Antibody variants against a DUF3870 domain-containing protein

The surface this antibody Fv covers, on a DUF3870 domain-containing protein from Bacillota, is made of helices and the loops beside them. It is a largely polar face, rich in aspartates and lysines, with a tyrosine, a phenylalanine and a methionine among the side chains available for packing.

The target sequence is: MIDNIADEIIVTGYAKLPSNITARKLYEVIAVALLVKTQTGEIIEADCTLSTNLAKKFTNDMLKGKCLSDIDDIEYTIDTAYFGSAKKAIKTAVQNCKKRFDSLMDDED

The starting Fv is: VH: QVQLVQSGAEVKKPGSSVKVSCKASGGTIPRYYISWVRQAPGQGLEYLGWIYAPYNTQKYNEKFKGRVTITADKSTSTAYMELSSLRSEDTAVYYCARTVDVSDYSDDDSMYWGQGTMVTVSS VL: DVVMTQSPLSLPVTLGQPASISCRSSQSLLKLDGDNLLYWFQQRPGQSPRRLIYKGSNRDSGVPDRFSGSGSGTDFTLKISRVEAEDVGVYYCMQSIRGLGTFGQGTKLEIK

Predicted complex (target, then binder):
Amino acid sequence: MIDNIADEIIVTGYAKLPSNITARKLYEVIAVALLVKTQTGEIIEADCTLSTNLAKKFTNDMLKGKCLSDIDDIEYTIDTAYFGSAKKAIKTAVQNCKKRFDSLMDDED
Amino acid sequence: QVQLVQSGAEVKKPGSSVKVSCKASGGTIPRYYISWVRQAPGQGLEYLGWIYAPYNTQKYNEKFKGRVTITADKSTSTAYMELSSLRSEDTAVYYCARTVDVSDYSDDDSMYWGQGTMVTVSS
Amino acid sequence: DVVMTQSPLSLPVTLGQPASISCRSSQSLLKLDGDNLLYWFQQRPGQSPRRLIYKGSNRDSGVPDRFSGSGSGTDFTLKISRVEAEDVGVYYCMQSIRGLGTFGQGTKLEIK
């Protein structure tokens, strides 16, 4: 663990949204940002780059309080709260958040 | 090559507690879970919970919530499972097992088991 | 809670013949990425369990190719193409869809 890391940090993860139209115009990328307690991996706040306030609020509501160590529970929660075409992208983005957070926790001991 | 070595068998009275240790050696992979599973004599396997070593955070089977505590000491590479308020039906072999994160892409997606610790609860 | 149901619970098999063990889940174990969070374990007499199959169909390192896992969603099968004497033991399926495992009852495989 890095000794000078803050008690709470933001990690971001990105994923491509599937296009209902061919990839000709828009290969949109969703970002998920997680504010995380460094000691526990608890998600304090979550946000995403989806365009509606409802989608942003719902993303926070379903992820807030979850722990990145319990990634299977997070994925189950996303699966049962369903956003249609964005569901898979949100899951991938959260997985990428976990990978980034785990990288920060990989220290020599 | 990872080895998991558990503490020795214990005989306990009802109402007491037991703490079983699980020491990992031979591995340096930091992203792993230590799970605890038990098996009553002649019965199947039952999951107690796990600890995620990087964050030192746990998840417990609701059946045992309030009675089971799982901890880890990174400096000694040792995980512990403590079960309190013991009953005769807690008589079982307790196993620890180690896995890496299931999303890991490496060839090190191996699962390792301890040898088991017999806990006998009798009056 | 996710309930895992195995059948049969007792499986006598003639040496060299195939064996098949069924596992059914009360909920789908299929993630949208195509992975099934279903695992198979073998426990030989007097030994610790050993994982054979992870994510429905992937053999663990060192597991002979006579073992195969198949199925998706709620119905899964472990097959042994030719049973050997060393295959005696109890076989368990386990799900982990919510991050904590639930085992089936076990299937005791014996040589007749």

All structures here are computed, as is every verdict on whether a mutation strengthens binding, weakens it or leaves it alone; nothing is measured. Binder residues carry the label VH or VL and are numbered sequentially along each chain. Each variant is made from the incumbent, the best design so far, and compared with it.

In the starting model, VH Y33, W50, Y52, Y55 and T57 gather around target S69, while VH R31, K59 and D101 form salt bridges with target D106, D70 and K98, respectively. VL I97 and R98 lie against target Y76, and the first VL binding loop reaches target E75 and K87.

The mutation VL L32->S gives a predicted gain. In CDR-L1, the leucine rests against target K87. The serine instead hydrogen bonds to target D79 and K91, and its backbone also bonds to D79. A small hydroxyl group probably suits these charged neighbours better than a hydrocarbon does. Although VL R98 loses its salt bridge with target D73, this variant becomes the incumbent.

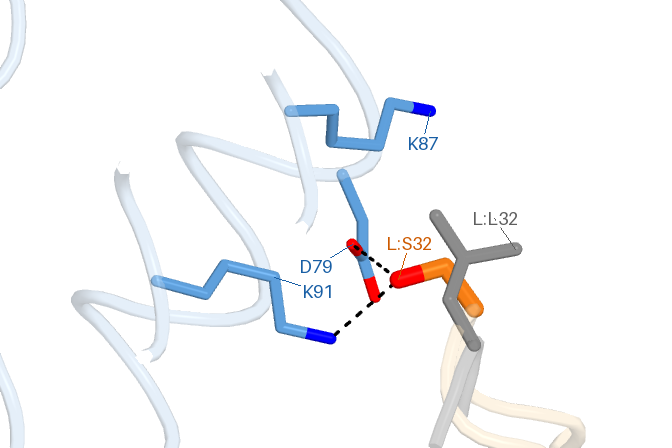
VL L32->S beside target D79, K87 and K91, with the old side chain gray, the new one orange and target residues blue, as in all the close-ups. Each close-up shows one of several predicted models, with close polar atoms joined by dashes; the text counts only contacts that most of the models share.

With VH P30->K, the modelled interface improves. The CDR-H1 proline has no stable contact with the target, and the lysine only grazes target D106 and D109. Elsewhere, a hydrogen bond from VL Q27 to target Y76 disappears. A positive charge near the target's acidic end may help, as may freeing the backbone from proline's ring, but such faint contacts do not settle the cause. The mutation is carried forward.

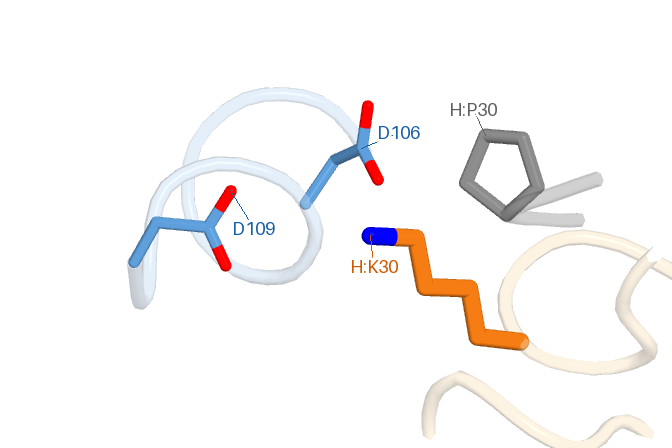
VH P30->K, shown with target D106 and D109.

VL K31->E brings a predicted loss. The CDR-L1 lysine forms a salt bridge with target E75, whereas glutamate puts a negative charge close to both E75 and D79. The neighbouring VL S32 also loses its backbone hydrogen bond to target D79. Repulsion between carboxylates is the likely problem, perhaps enough to shift the loop. The incumbent stands.

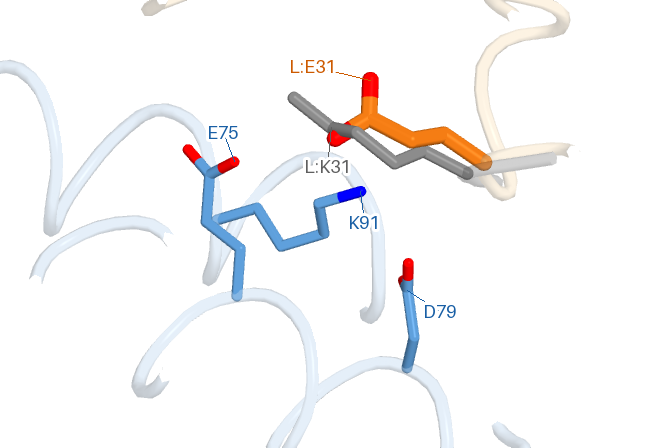
VL K31->E among target E75, D79 and K91.

For VH Y52->P, the predicted loss is large. This CDR-H2 tyrosine sits against target S69 and D102 and hydrogen bonds to target K98 and D102. With proline, the Fv cannot be placed reliably on the target, so there are no new contacts to interpret. Proline removes both the aromatic ring and its hydroxyl, and it may also distort the loop. The tyrosine stays.

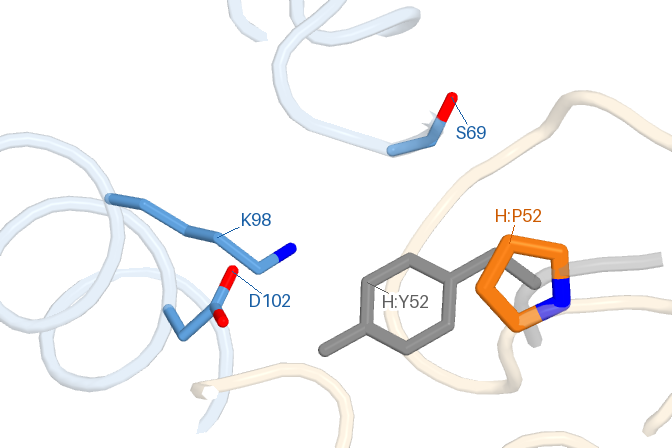
The site of VH Y52->P, with target S69, K98 and D102.

The modelled interface deteriorates sharply with VH Y55->L. Also in CDR-H2, this tyrosine nestles among target T40, G41, L68, S69, F101, D102 and M105, and it hydrogen bonds to D102. The leucine variant yields no trustworthy arrangement of the complex. Hydrophobic character alone seems insufficient at a site that accommodates a broad, flat ring with a polar tip. The variant is set aside.

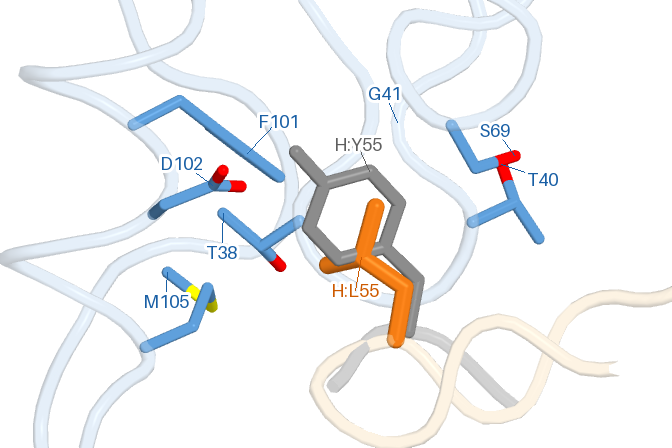
VH Y55->L, with target residues including T40, S69, F101, D102 and M105.

VH W50->S produces a large predicted loss. The CDR-H2 tryptophan covers target S69 and D70, and once serine replaces it the position of the Fv becomes uncertain. Serine is presumably too small to stand in for the indole against this target loop, and the ring may also support the binder side chains around it. The incumbent is unchanged.

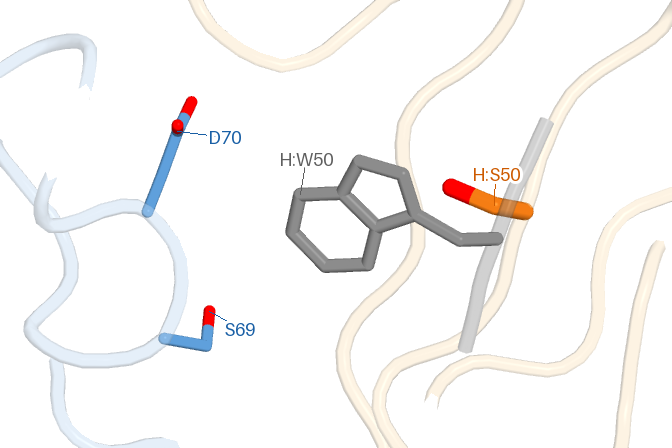
VH W50->S next to target S69 and D70.

When the mutation is VH Y33->S, predicted binding falls steeply. The tyrosine extends from CDR-H1 to hydrogen bond with the backbone of target S69. Serine also carries a hydroxyl, but probably holds it too close to its own backbone to span that gap. This remains an inference, because the variant has no dependable bound model. It is not retained.

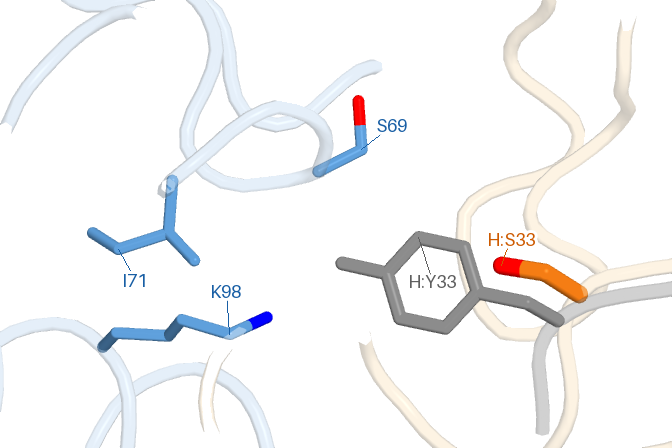
VH Y33->S, drawn with target S69, I71 and K98.

At the same position, VH Y33->W causes a large predicted loss. Tryptophan preserves a hydrogen bond to the backbone of target S69 and adds packing against target K98, and VL Q27 regains its bond to target Y76. VH Y55, however, loses contact with target M105. These changes do not readily explain so large a drop. Since both a smaller and a larger side chain fare badly, the site may depend on tyrosine's particular shape and reach. The incumbent keeps VH Y33.

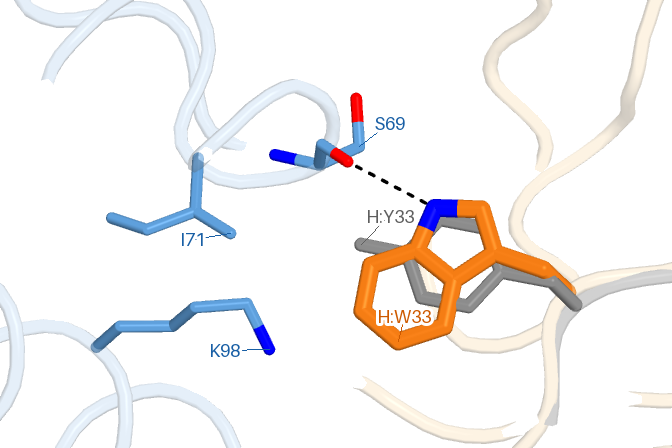
VH Y33->W alongside target S69, I71 and K98.

VH Y55->V makes the modelled interface deteriorate severely, and it is dropped. In place of the tyrosine's extensive packing and its bond to target D102, there is no well-defined complex. Valine is shorter than leucine and equally unable to hydrogen bond through its side chain. Both results suggest that an aliphatic residue is a poor substitute here, though neither separates the value of the ring from that of the hydroxyl.

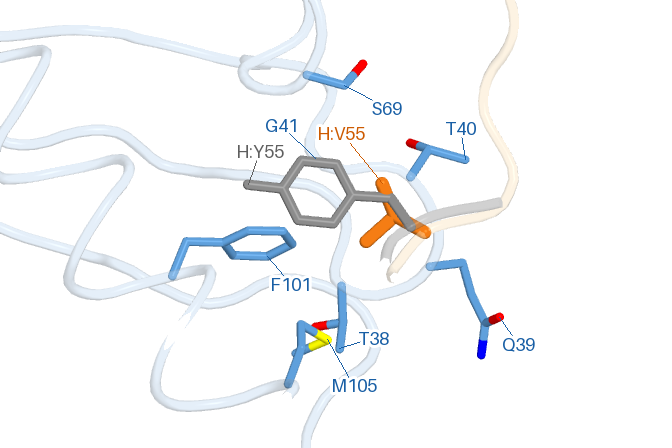
VH Y55->V, with target residues including T40, G41, S69, F101 and M105.

A predicted gain follows VH V102->S. The CDR-H3 valine has no consistent partner on the target, whereas serine hydrogen bonds to target D72. Relative to the incumbent, the variant also picks up the salt bridge from VH D101 to target K98 and the bond from VL Q27 to target Y76. A small donor plausibly suits the aspartate and lets the loop settle. This variant takes over as the incumbent.

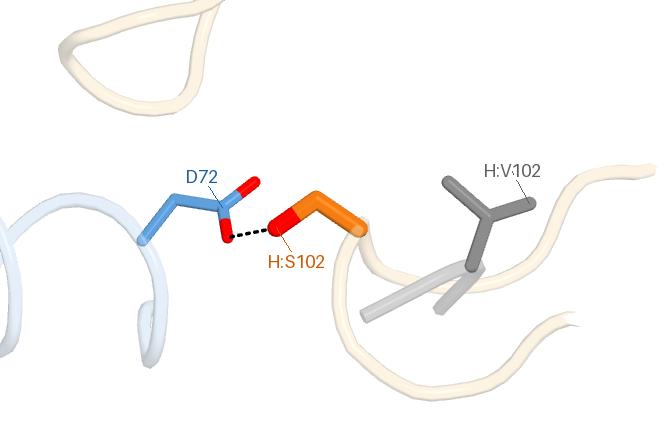
VH V102->S beside target D72.

VH S102->Y results in a predicted loss. The serine's hydrogen bond gives way to a glancing contact between the tyrosine and target D72, and a new salt bridge from VH D104 to target K99 does not make up the difference. Taken with the valine result, this suggests that the position needs a hydroxyl held close to the backbone. Serine remains.

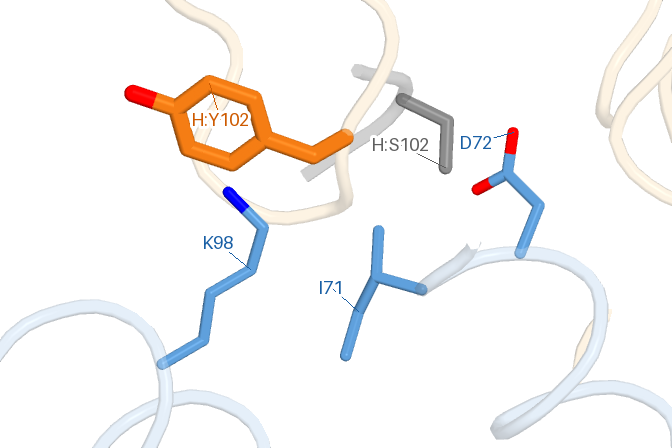
VH S102->Y, shown with target I71, D72 and K98.

The modelled interface improves with VL K31->N. The lysine's salt bridge to target E75 is gone, and asparagine only brushes target D79 and K91. Elsewhere, VL D33 gains a salt bridge with target K91. VL R98 recovers its bridge with target D73, although it also comes near the like-charged target K66 and loses a hydrogen bond to target Y76. The benefit may therefore be indirect. Because the bridge to E75 proves dispensable, the earlier loss with glutamate more likely reflects the added negative charge. Asparagine joins the incumbent.

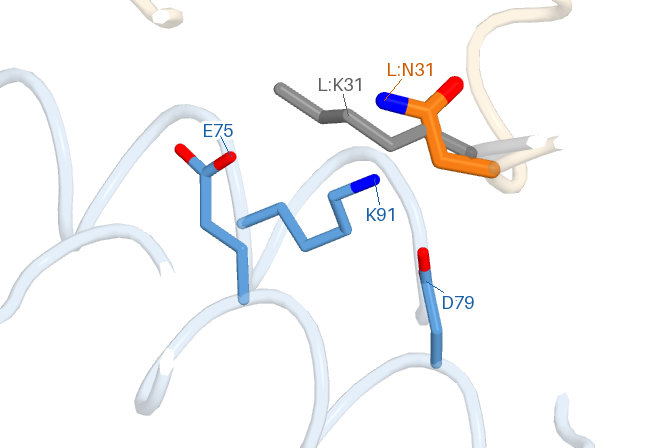
VL K31->N among target E75, D79 and K91.

With VL R98->L, the modelled interface deteriorates. At this CDR-L3 position, leucine still lies against target Y76, but it cannot reproduce arginine's salt bridge with target D73. VL Q27 also loses its hydrogen bond to target Y76. Arginine appears to earn its place by combining packing with charge pairing, despite the nearby target K66, and it is kept.

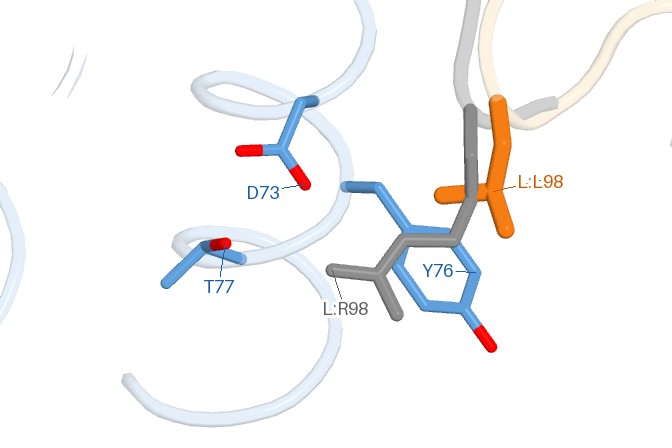
VL R98->L next to target D73, Y76 and T77.

VL G99->K leads to a predicted loss. The CDR-L3 glycine makes marginal contact with target D70 and D72, yet lysine finds no lasting partner in either acid or anywhere else on the target. The adjacent VL R98 is no longer close to target K66, but it also loses its salt bridge with target D73. The turn may need glycine's small size or flexibility to position that arginine. The incumbent holds.

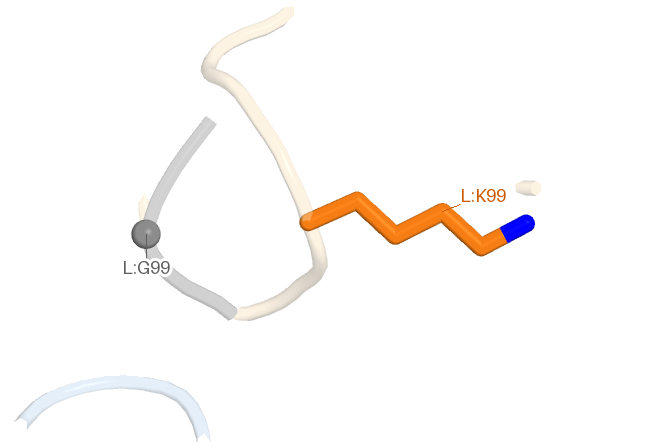
VL G99->K, with the old binder laid onto the new pose and no target residue near enough to draw.

VL I97->V leaves predicted binding essentially unchanged. Both branched side chains rest on target Y76 from CDR-L3, and the variant adds some packing between VH Y33 and target S69. Isoleucine's extra carbon seems to matter little. With no clear gain, the incumbent keeps isoleucine.

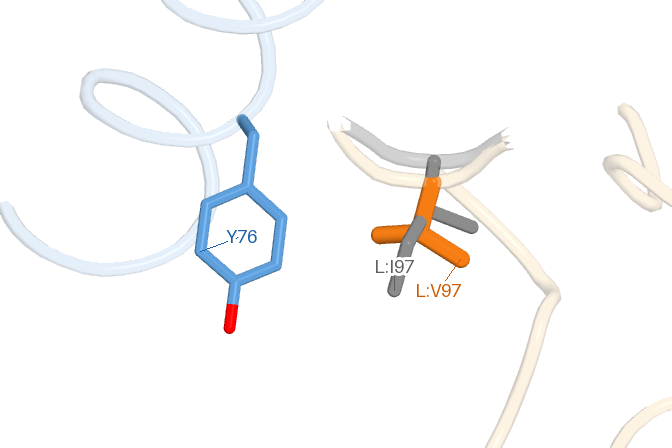
VL I97->V against target Y76.

The best design overall combines VH P30->K/V102->S with VL K31->N/L32->S. It shows a large predicted gain over the start, and its interface is modelled with confidence.

Its sequence is: VH: QVQLVQSGAEVKKPGSSVKVSCKASGGTIKRYYISWVRQAPGQGLEYLGWIYAPYNTQKYNEKFKGRVTITADKSTSTAYMELSSLRSEDTAVYYCARTVDSSDYSDDDSMYWGQGTMVTVSS VL: DVVMTQSPLSLPVTLGQPASISCRSSQSLLNSDGDNLLYWFQQRPGQSPRRLIYKGSNRDSGVPDRFSGSGSGTDFTLKISRVEAEDVGVYYCMQSIRGLGTFGQGTKLEIK

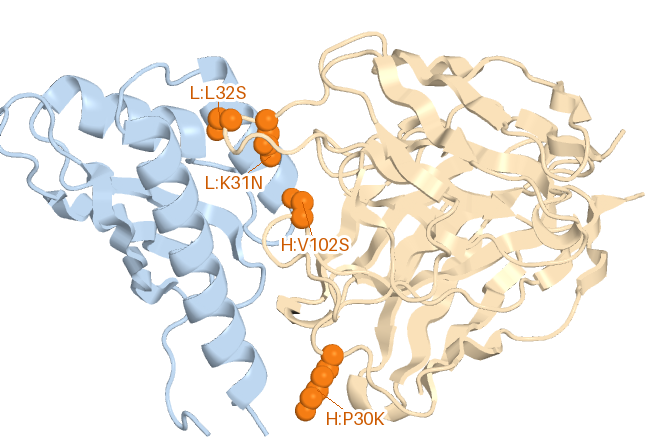
The whole final complex, with the target pale blue, the binder pale orange and the side chains that differ from the start as orange spheres.

Against this target, the predictions favor an aromatic core around target S69: tyrosine at VH 33 to reach its backbone, tryptophan at VH 50 to cover the loop, and tyrosines at VH 52 and 55 to pack and hydrogen bond to target D102. Every replacement tried in this core brings a large predicted loss. At target Y76, they favor a branched hydrophobic residue at VL 97, either isoleucine or valine, followed by an arginine at VL 98 that also pairs with target D73, and a glycine at VL 99.

Around these anchors, the models prefer small polar side chains: serine at VH 102 for target D72, serine at VL 32 for target D79 and K91, and neutral asparagine at VL 31. Lysine is preferred to proline at VH 30, near the target's acidic end. The predictions argue against a negative charge at VL 31, a bulky ring at VH 102, a purely hydrophobic residue at VL 98, lysine at VL 99 and, above all, giving up the aromatic residues of the VH core.